# Redesigning a nanobody against a Listeria glycosyltransferase

The target, a family 2 glycosyltransferase from Listeria booriae (possibly a single domain): MENERISIIMPSYNSAKTIERAIQSVLAQTYQNLELLIIDDDSSDETCHIIQKIADERIRLIRLKQNGGSAVARNTGIEVATGRYIAFLDSDDRLASKKISMTARFHDCQ

The starting binder, a nanobody: QVQLQESGGGLVQAGGSLRLSCAASGTIDSINQAGWYRQAPGKEREFVATIYRSGSTYYADSVKGRFTISRDNAKNTVYLQMNSLKPEDTAVYYCAVFIGTYTADLYWGQGTQVTVSS

Modelled complex:
Amino acid sequence: MENERISIIMPSYNSAKTIERAIQSVLAQTYQNLELLIIDDDSSDETCHIIQKIADERIRLIRLKQNGGSAVARNTGIEVATGRYIAFLDSDDRLASKKISMTARFHDCQ
Amino acid sequence: QVQLQESGGGLVQAGGSLRLSCAASGTIDSINQAGWYRQAPGKEREFVATIYRSGSTYYADSVKGRFTISRDNAKNTVYLQMNSLKPEDTAVYYCAVFIGTYTADLYWGQGTQVTVSS
């Protein structure tokens, strides 16, 4: 349970103003065995550039070739997730520092 | 445009070994991350192994100690060495490759069948 990898899927679209703090809230989690899958829905602002500057191996940025909406982004993340559990976090949200450890049993999204 | 060519699948007896390859061709600046996934009949696709740019690896519990993922950056090729194969490893194996230094584009292979007979 405590060592099970969690995949956090973050759909992203034109989120330059919020994306960095959303990412940092995930990286600051007390639960360490996680990956952050940021699925960018073809942003036209600085969103991808901001993500690329954050040096953490747990972050994986996937850019979609065209804007497909949040459902396409979520499904893409699920397809490539490596974790036993999946959680979702919006690019404009923050995650409390212990939230992951309390919710590590999230069910898979279809 | 990038294309992936998977190879190395086939029929093998339990306890045997296979080595899968996934060669990327086309406009490739670098492979950021690569992985293998598999889908058995009637089941959902599941994660098998991944390798990062740093060389770090991560494996599903069901294959730890038996499977090894590796990469050859000069050939843009990713490998999966599968040892001590079991009938439960029977599946179509898919390569997934993330290409790009800063923005990683996702590419999937077409799949290669691995069949492990008892």

The target site includes a strand running from Arg60 to Arg63, helical residues such as Cys48, Gln52 and Val80, and loop residues such as Arg5, Glu57 and Thr82. Numbering is sequential along each chain, with no antibody scheme.

Every structure and binding outcome here is computed, not measured. Each round mutates the template, the best design so far. The first template is the starting nanobody, which has no reliably modelled pose.

Round 1. Y52N replaces a CDR2 tyrosine with no established contacts. True or false: the variant binds less well than the template? Prediction: true. Its pose is also unresolved, so contacts cannot explain the decline.

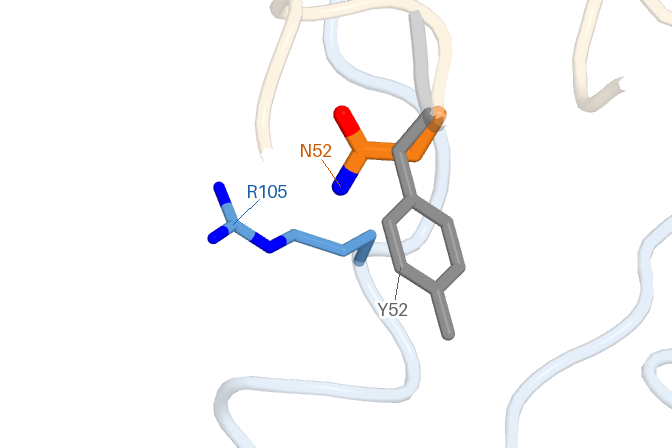
Y52N near target Arg105, with the old binder laid onto the new pose (old side chain gray, new one orange, target residues blue). Throughout, dashed lines are the polar contacts of just the one model drawn; only those that persist from model to model count as bonds in the text.

Round 2. L106F swaps a CDR3 leucine, also without known partners, for an aromatic ring. What would you anticipate for binding? Prediction: essentially no change. Phe106 rests against target Val80, apparently to little benefit, and the template keeps leucine.

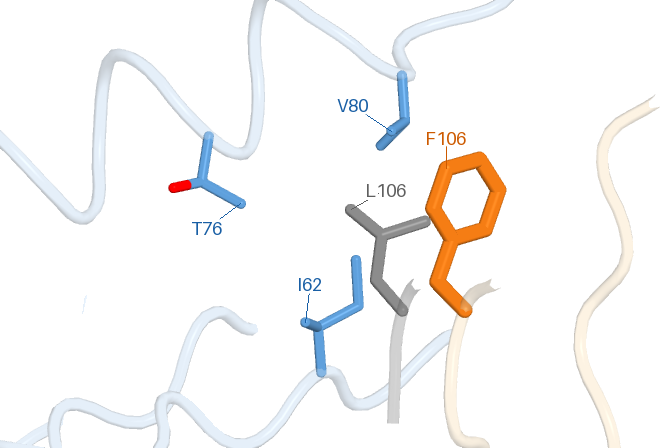
L106F with target Ile62, Thr76 and Val80.

Round 3. S56T adds a methyl group to a CDR2 serine whose contacts are unknown. Does binding go up, go down or stay flat? Prediction: up. Thr56 only grazes target Glu57, hardly enough to explain the gain. S56T joins the template.

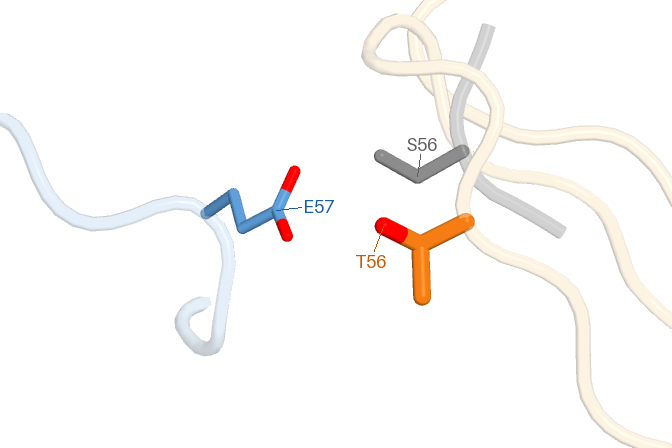
S56T with target Glu57.

Round 4. T56L and D105G replace that threonine, which brushes target Glu57, and a CDR3 aspartate that forms a salt bridge with target Arg63. Does the pair leave binding better or worse? Prediction: worse. No dependable pose remains. Losing the charge pair is a plausible cause, but Leu56 could also contribute.

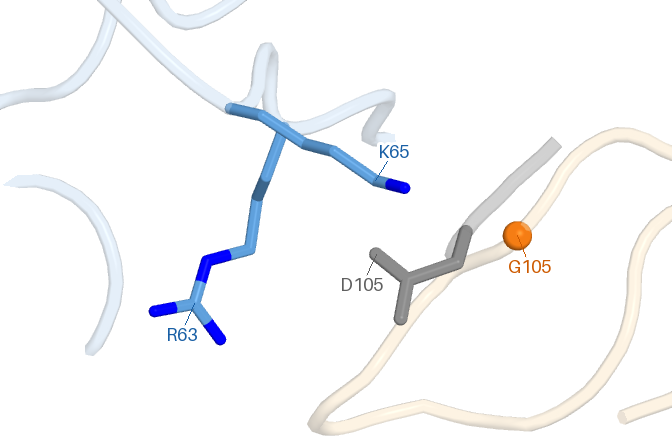
D105G with target Arg63 and Lys65.

Round 5. S54R replaces a CDR2 serine that hydrogen-bonds to target Glu57. Is this an improvement over the template? Prediction: no, a large step backward. The model cannot place the binder with confidence. Arginine complements glutamate in charge, but may be too long for this spot.

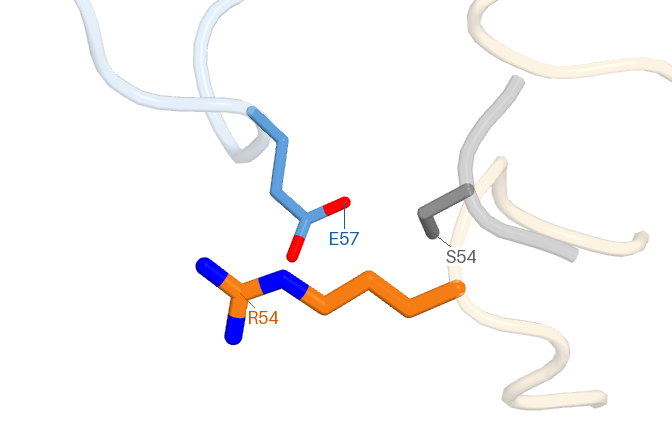
S54R with target Glu57.

Round 6. Q33H changes a CDR1 glutamine that lies against target Arg60 and hydrogen-bonds to it. True or false: binding falls below the template's? Prediction: false, it is far better. His33 keeps both interactions while the pose shifts. Binder Ala104 gains a backbone hydrogen bond with target Arg63, and binder Tyr58 and Leu106 settle against target Thr82 and Val80 respectively. CDR2 gives up hydrogen bonds to target Arg5 and Glu57, along with Thr50's packing. The compact ring may favor a better overall seating. Q33H is carried forward.

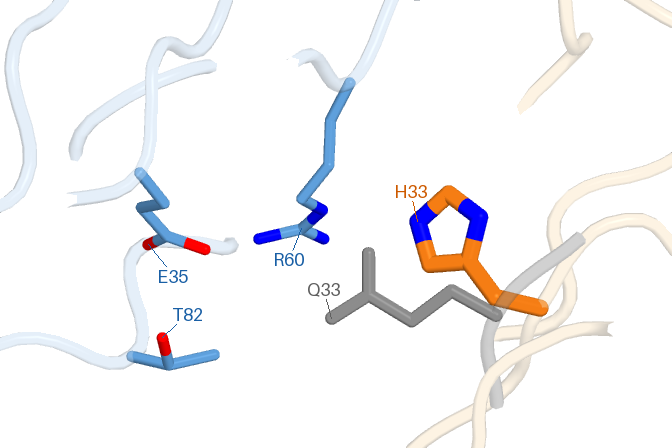
Q33H with target Glu35, Arg60 and Thr82.

Round 7. T50S removes a methyl group from a CDR2 threonine now in faint contact with target Thr82. What outcome would you expect? Prediction: a steep decline in binding. The pose becomes uncertain. So light a contact explains little, though the branched side chain might help hold CDR2 in shape.

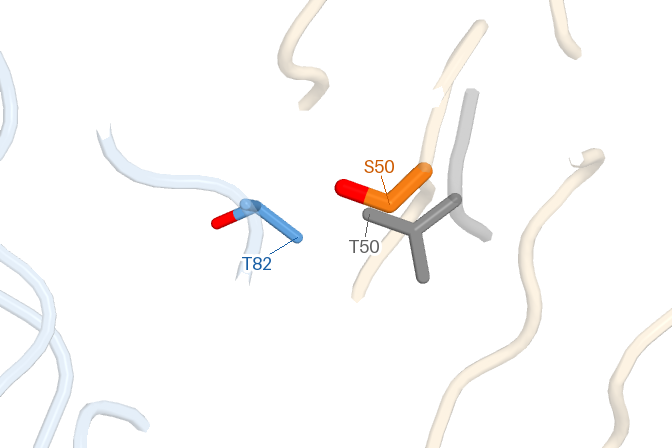
T50S with target Thr82.

Round 8. Y102G and T103V alter neighbors in CDR3. Tyr102 leans on target Gln52, while Thr103 hydrogen-bonds to that glutamine and packs against target Leu61 and Arg63. Up, down or flat for binding? Prediction: up. Gly102 only skims target Gln52 and Leu61, but Val103 nestles among target Cys48, Leu61, Ile62 and Arg63, and binder Asp105 adds packing against Arg63. Valine probably suits this largely nonpolar patch, although the round cannot divide the credit. Both mutations enter the template.

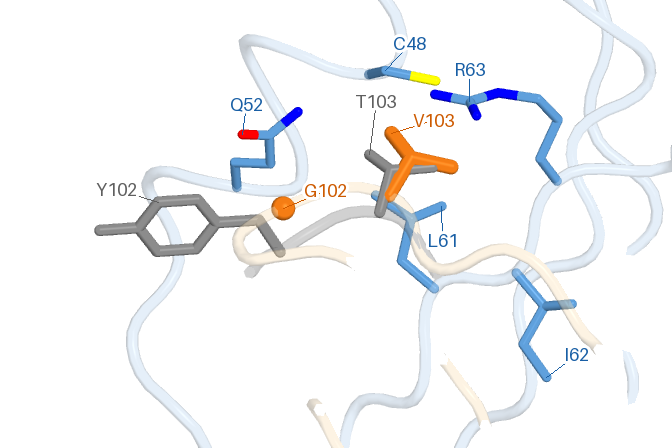
Y102G and T103V with target Cys48, Gln52, Leu61, Ile62 and Arg63.

Round 9. Y52H replaces the CDR2 tyrosine, which now hydrogen-bonds to target Arg5. Will the variant bind better or worse? Prediction: much worse. It has no trustworthy pose. Histidine, like asparagine in round 1, is shorter than tyrosine, so reach or ring size may matter here.

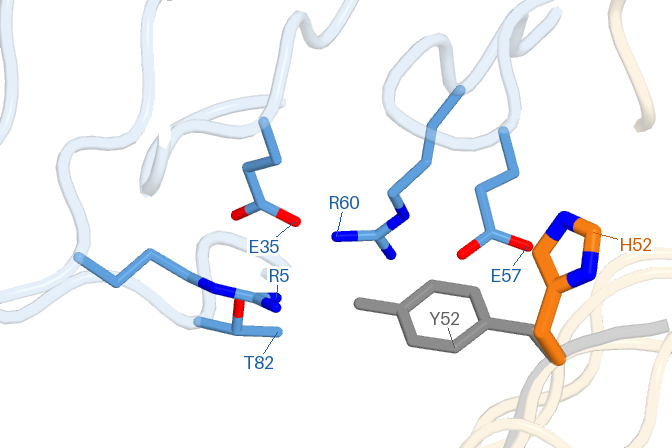
Y52H laid onto the earlier design's pose, with target Arg5, Glu35, Glu57, Arg60 and Thr82.

Round 10. V103N puts an amide in place of the valine touching target Cys48, Leu61, Ile62 and Arg63. Does it improve on the template? Prediction: no, binding is far weaker. Asn103 hydrogen-bonds to target Gln52 but packs only against Arg63. Binder Ala104 loses its backbone bond to target Leu61, and binder Asp105 trades its salt bridge from target Arg63 to Lys65. Binder Tyr52 picks up target Glu35 and Arg60, yet these gains seem a poor exchange for the nonpolar fit.

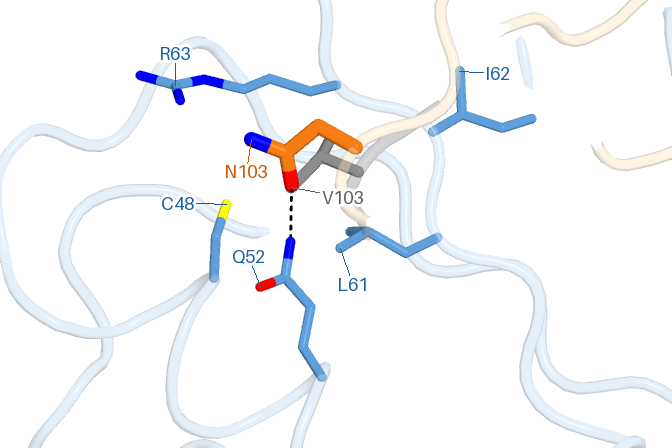
V103N with target Cys48, Gln52, Leu61, Ile62 and Arg63.

Round 11. Y58N and F98Y change two aromatics: CDR2's Tyr58 sits against target Arg5 and Thr82, and CDR3's Phe98 against target Ile62 and Val80. True or false: the variant no longer matches the template's binding? Prediction: true, by a wide margin. No convincing pose emerges. Removing one ring or adding a hydroxyl to the other, beside nonpolar residues, could each be responsible.

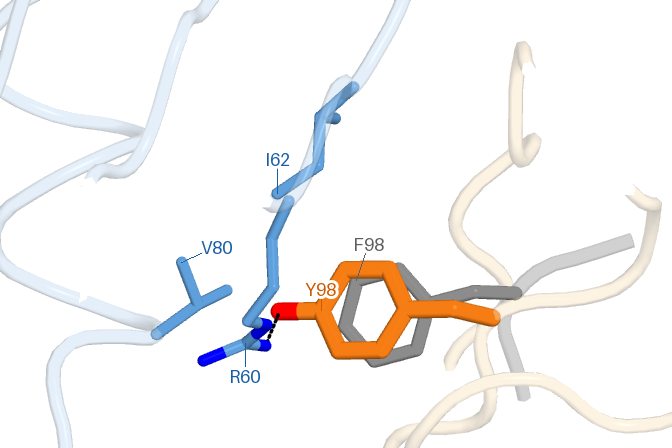
F98Y with target Arg60, Ile62 and Val80.

Round 12. F98I changes only the phenylalanine lying against target Ile62 and Val80. What would you anticipate this time? Prediction: a large drop in binding. The pose is again in doubt. Isoleucine is hydrophobic too, so the size and flat shape of the ring probably count.

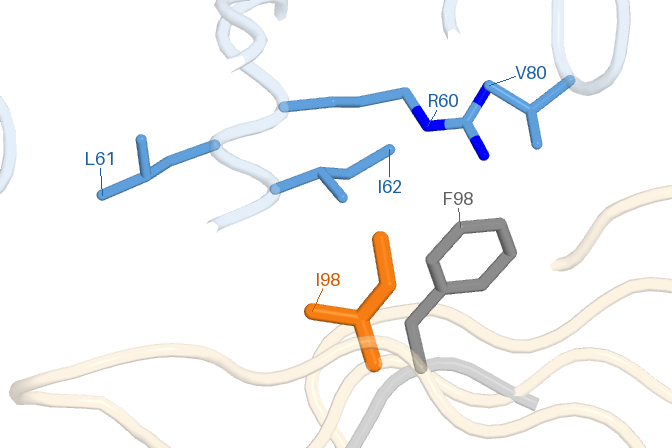
F98I with target Arg60, Leu61, Ile62 and Val80.

Round 13. V103T and D105N replace the valine on the target's Cys48 patch and the aspartate that packs and pairs with target Arg63. Is binding up, down or flat? Prediction: sharply down. Thr103 hydrogen-bonds to target Gln52 and keeps Leu61 and Arg63, but lets go of Cys48 and Ile62. Neutral Asn105 scarcely reaches target Arg63 and Lys65. Lost packing and the lost salt bridge may both contribute.

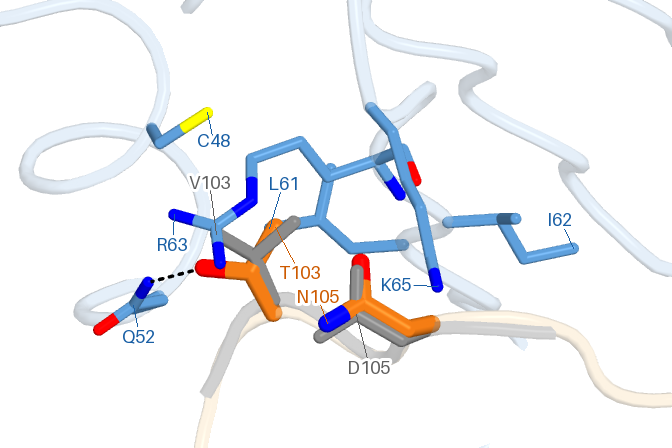
V103T and D105N with target Cys48, Gln52, Leu61, Ile62, Arg63 and Lys65.

Round 14. S54D puts a negative charge in place of the serine, which in this template again hydrogen-bonds to target Glu57. Better or worse for binding? Prediction: far worse. Asp54 sits near the like-charged Glu57, and repulsion is a likely cost. Binder His33 also loses target Arg60, and binder Val103 slips from target Cys48 toward Gln52. Together with round 5, this suggests a need for something small and neutral.

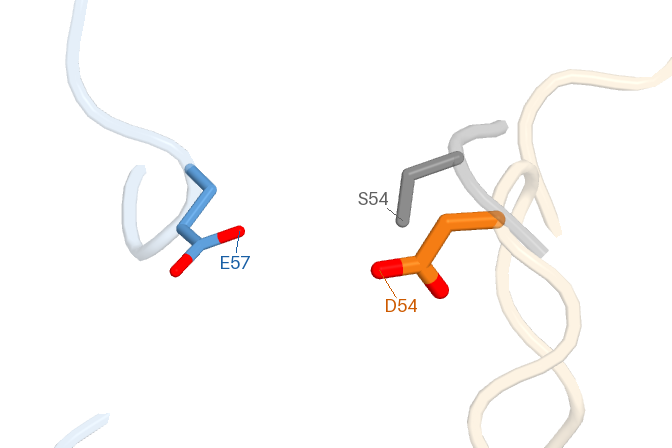
S54D with target Glu57.

Round 15. H33E and Y107W replace the histidine that packs and hydrogen-bonds with target Arg60, and a CDR3 tyrosine at the fringe of target Lys65. Is this variant an improvement? Prediction: no, binding takes a step backward. Glu33 forms a salt bridge with Arg60, and Trp107 lies against Lys65. However, binder Val103 leaves target Cys48 and Ile62 for Gln52, and binder Asp105 stops packing against target Arg63. That loosening may outweigh the gains, and either mutation could cause it.

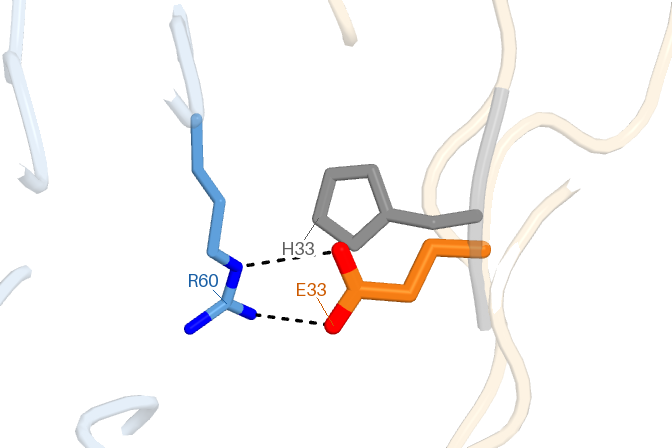
H33E with target Arg60.

Round 16. A104F enlarges a CDR3 alanine whose backbone hydrogen-bonds to the backbone of target Leu61 and Arg63. True or false: binding falls short of the template's? Prediction: true. Those bonds survive, but binder Val103 shifts from target Cys48 and Ile62 toward Gln52, and binder His33 no longer packs against target Arg60. The bulky ring may nudge the loop out of place.

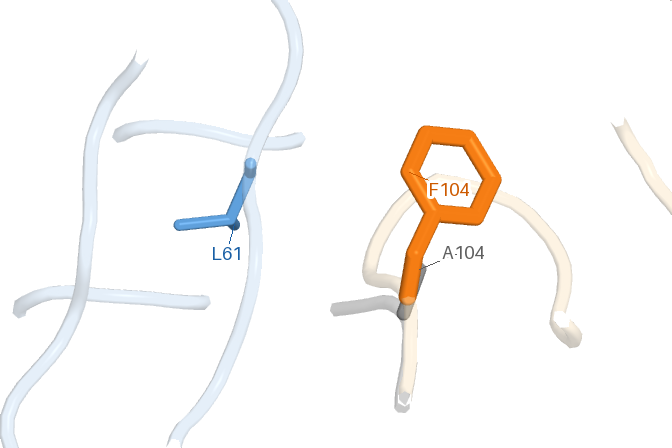
A104F with target Leu61.

Round 17. A104Q gives the same backbone-bonded alanine a long polar side chain. What do you expect for binding? Prediction: a severe decline. The backbone bonds persist, yet binder Val103 trades target Ile62 for Gln52, and binder Asp105 loses its packing against target Arg63. Both larger residues disturb their neighbors, suggesting that smallness matters, though the contacts do not show why glutamine costs more.

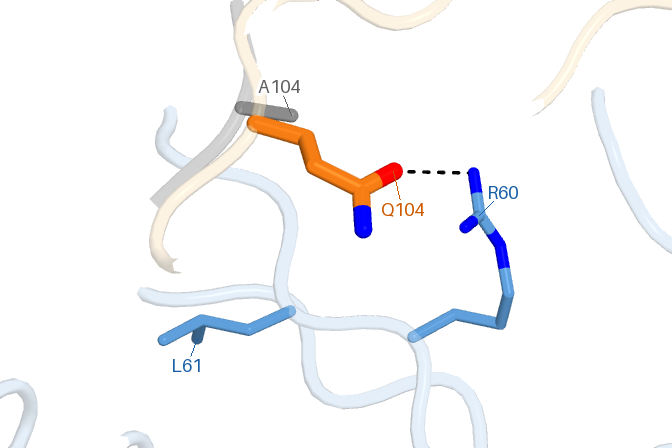
A104Q with target Arg60 and Leu61.

The best design is the template from round 8, carrying Q33H, S56T, Y102G and T103V. It has a confidently modelled interface and is predicted to bind far better than the starting nanobody.

Its sequence: QVQLQESGGGLVQAGGSLRLSCAASGTIDSINHAGWYRQAPGKEREFVATIYRSGTTYYADSVKGRFTISRDNAKNTVYLQMNSLKPEDTAVYYCAVFIGTGVADLYWGQGTQVTVSS

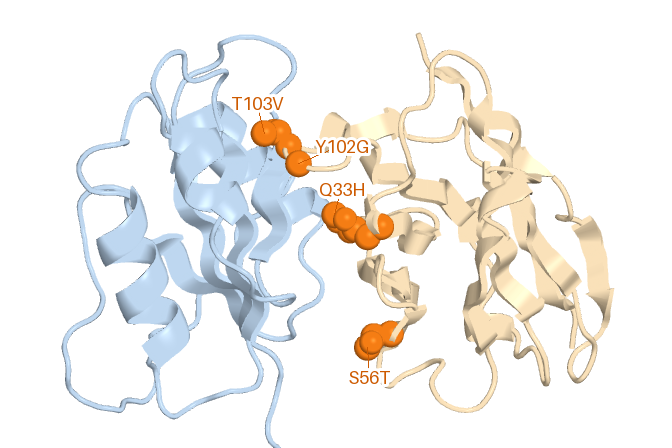
The final complex, with the target pale blue, the binder pale orange and side chains that differ from the start as orange spheres.

For this target, the predictions favor a CDR3 that lies closely along the target's Leu61 to Arg63 strand. That means nonpolar Val103 reaching target Cys48 and Ile62, small Ala104 pairing backbone to backbone, and acidic Asp105 meeting target Arg63. Binder Phe98 covers target Ile62 and Val80, with Leu106 and framework residues Tyr37 and Trp108 also gathered on Val80.

In the other loops, the models favor histidine at 33 against target Arg60, tyrosine at 52 reaching target Arg5, and small, neutral serine at 54 beside target Glu57. Binder Thr50 and Tyr58 rest on target Thr82, and threonine is favored at 56 for unclear reasons.

The predictions argue against charge at binder position 54, polar residues at 103, larger side chains at 104, and trimming those at 50, 52 or 98. A new hydrogen bond or salt bridge is not expected to pay off when it comes at the expense of CDR3's close packing.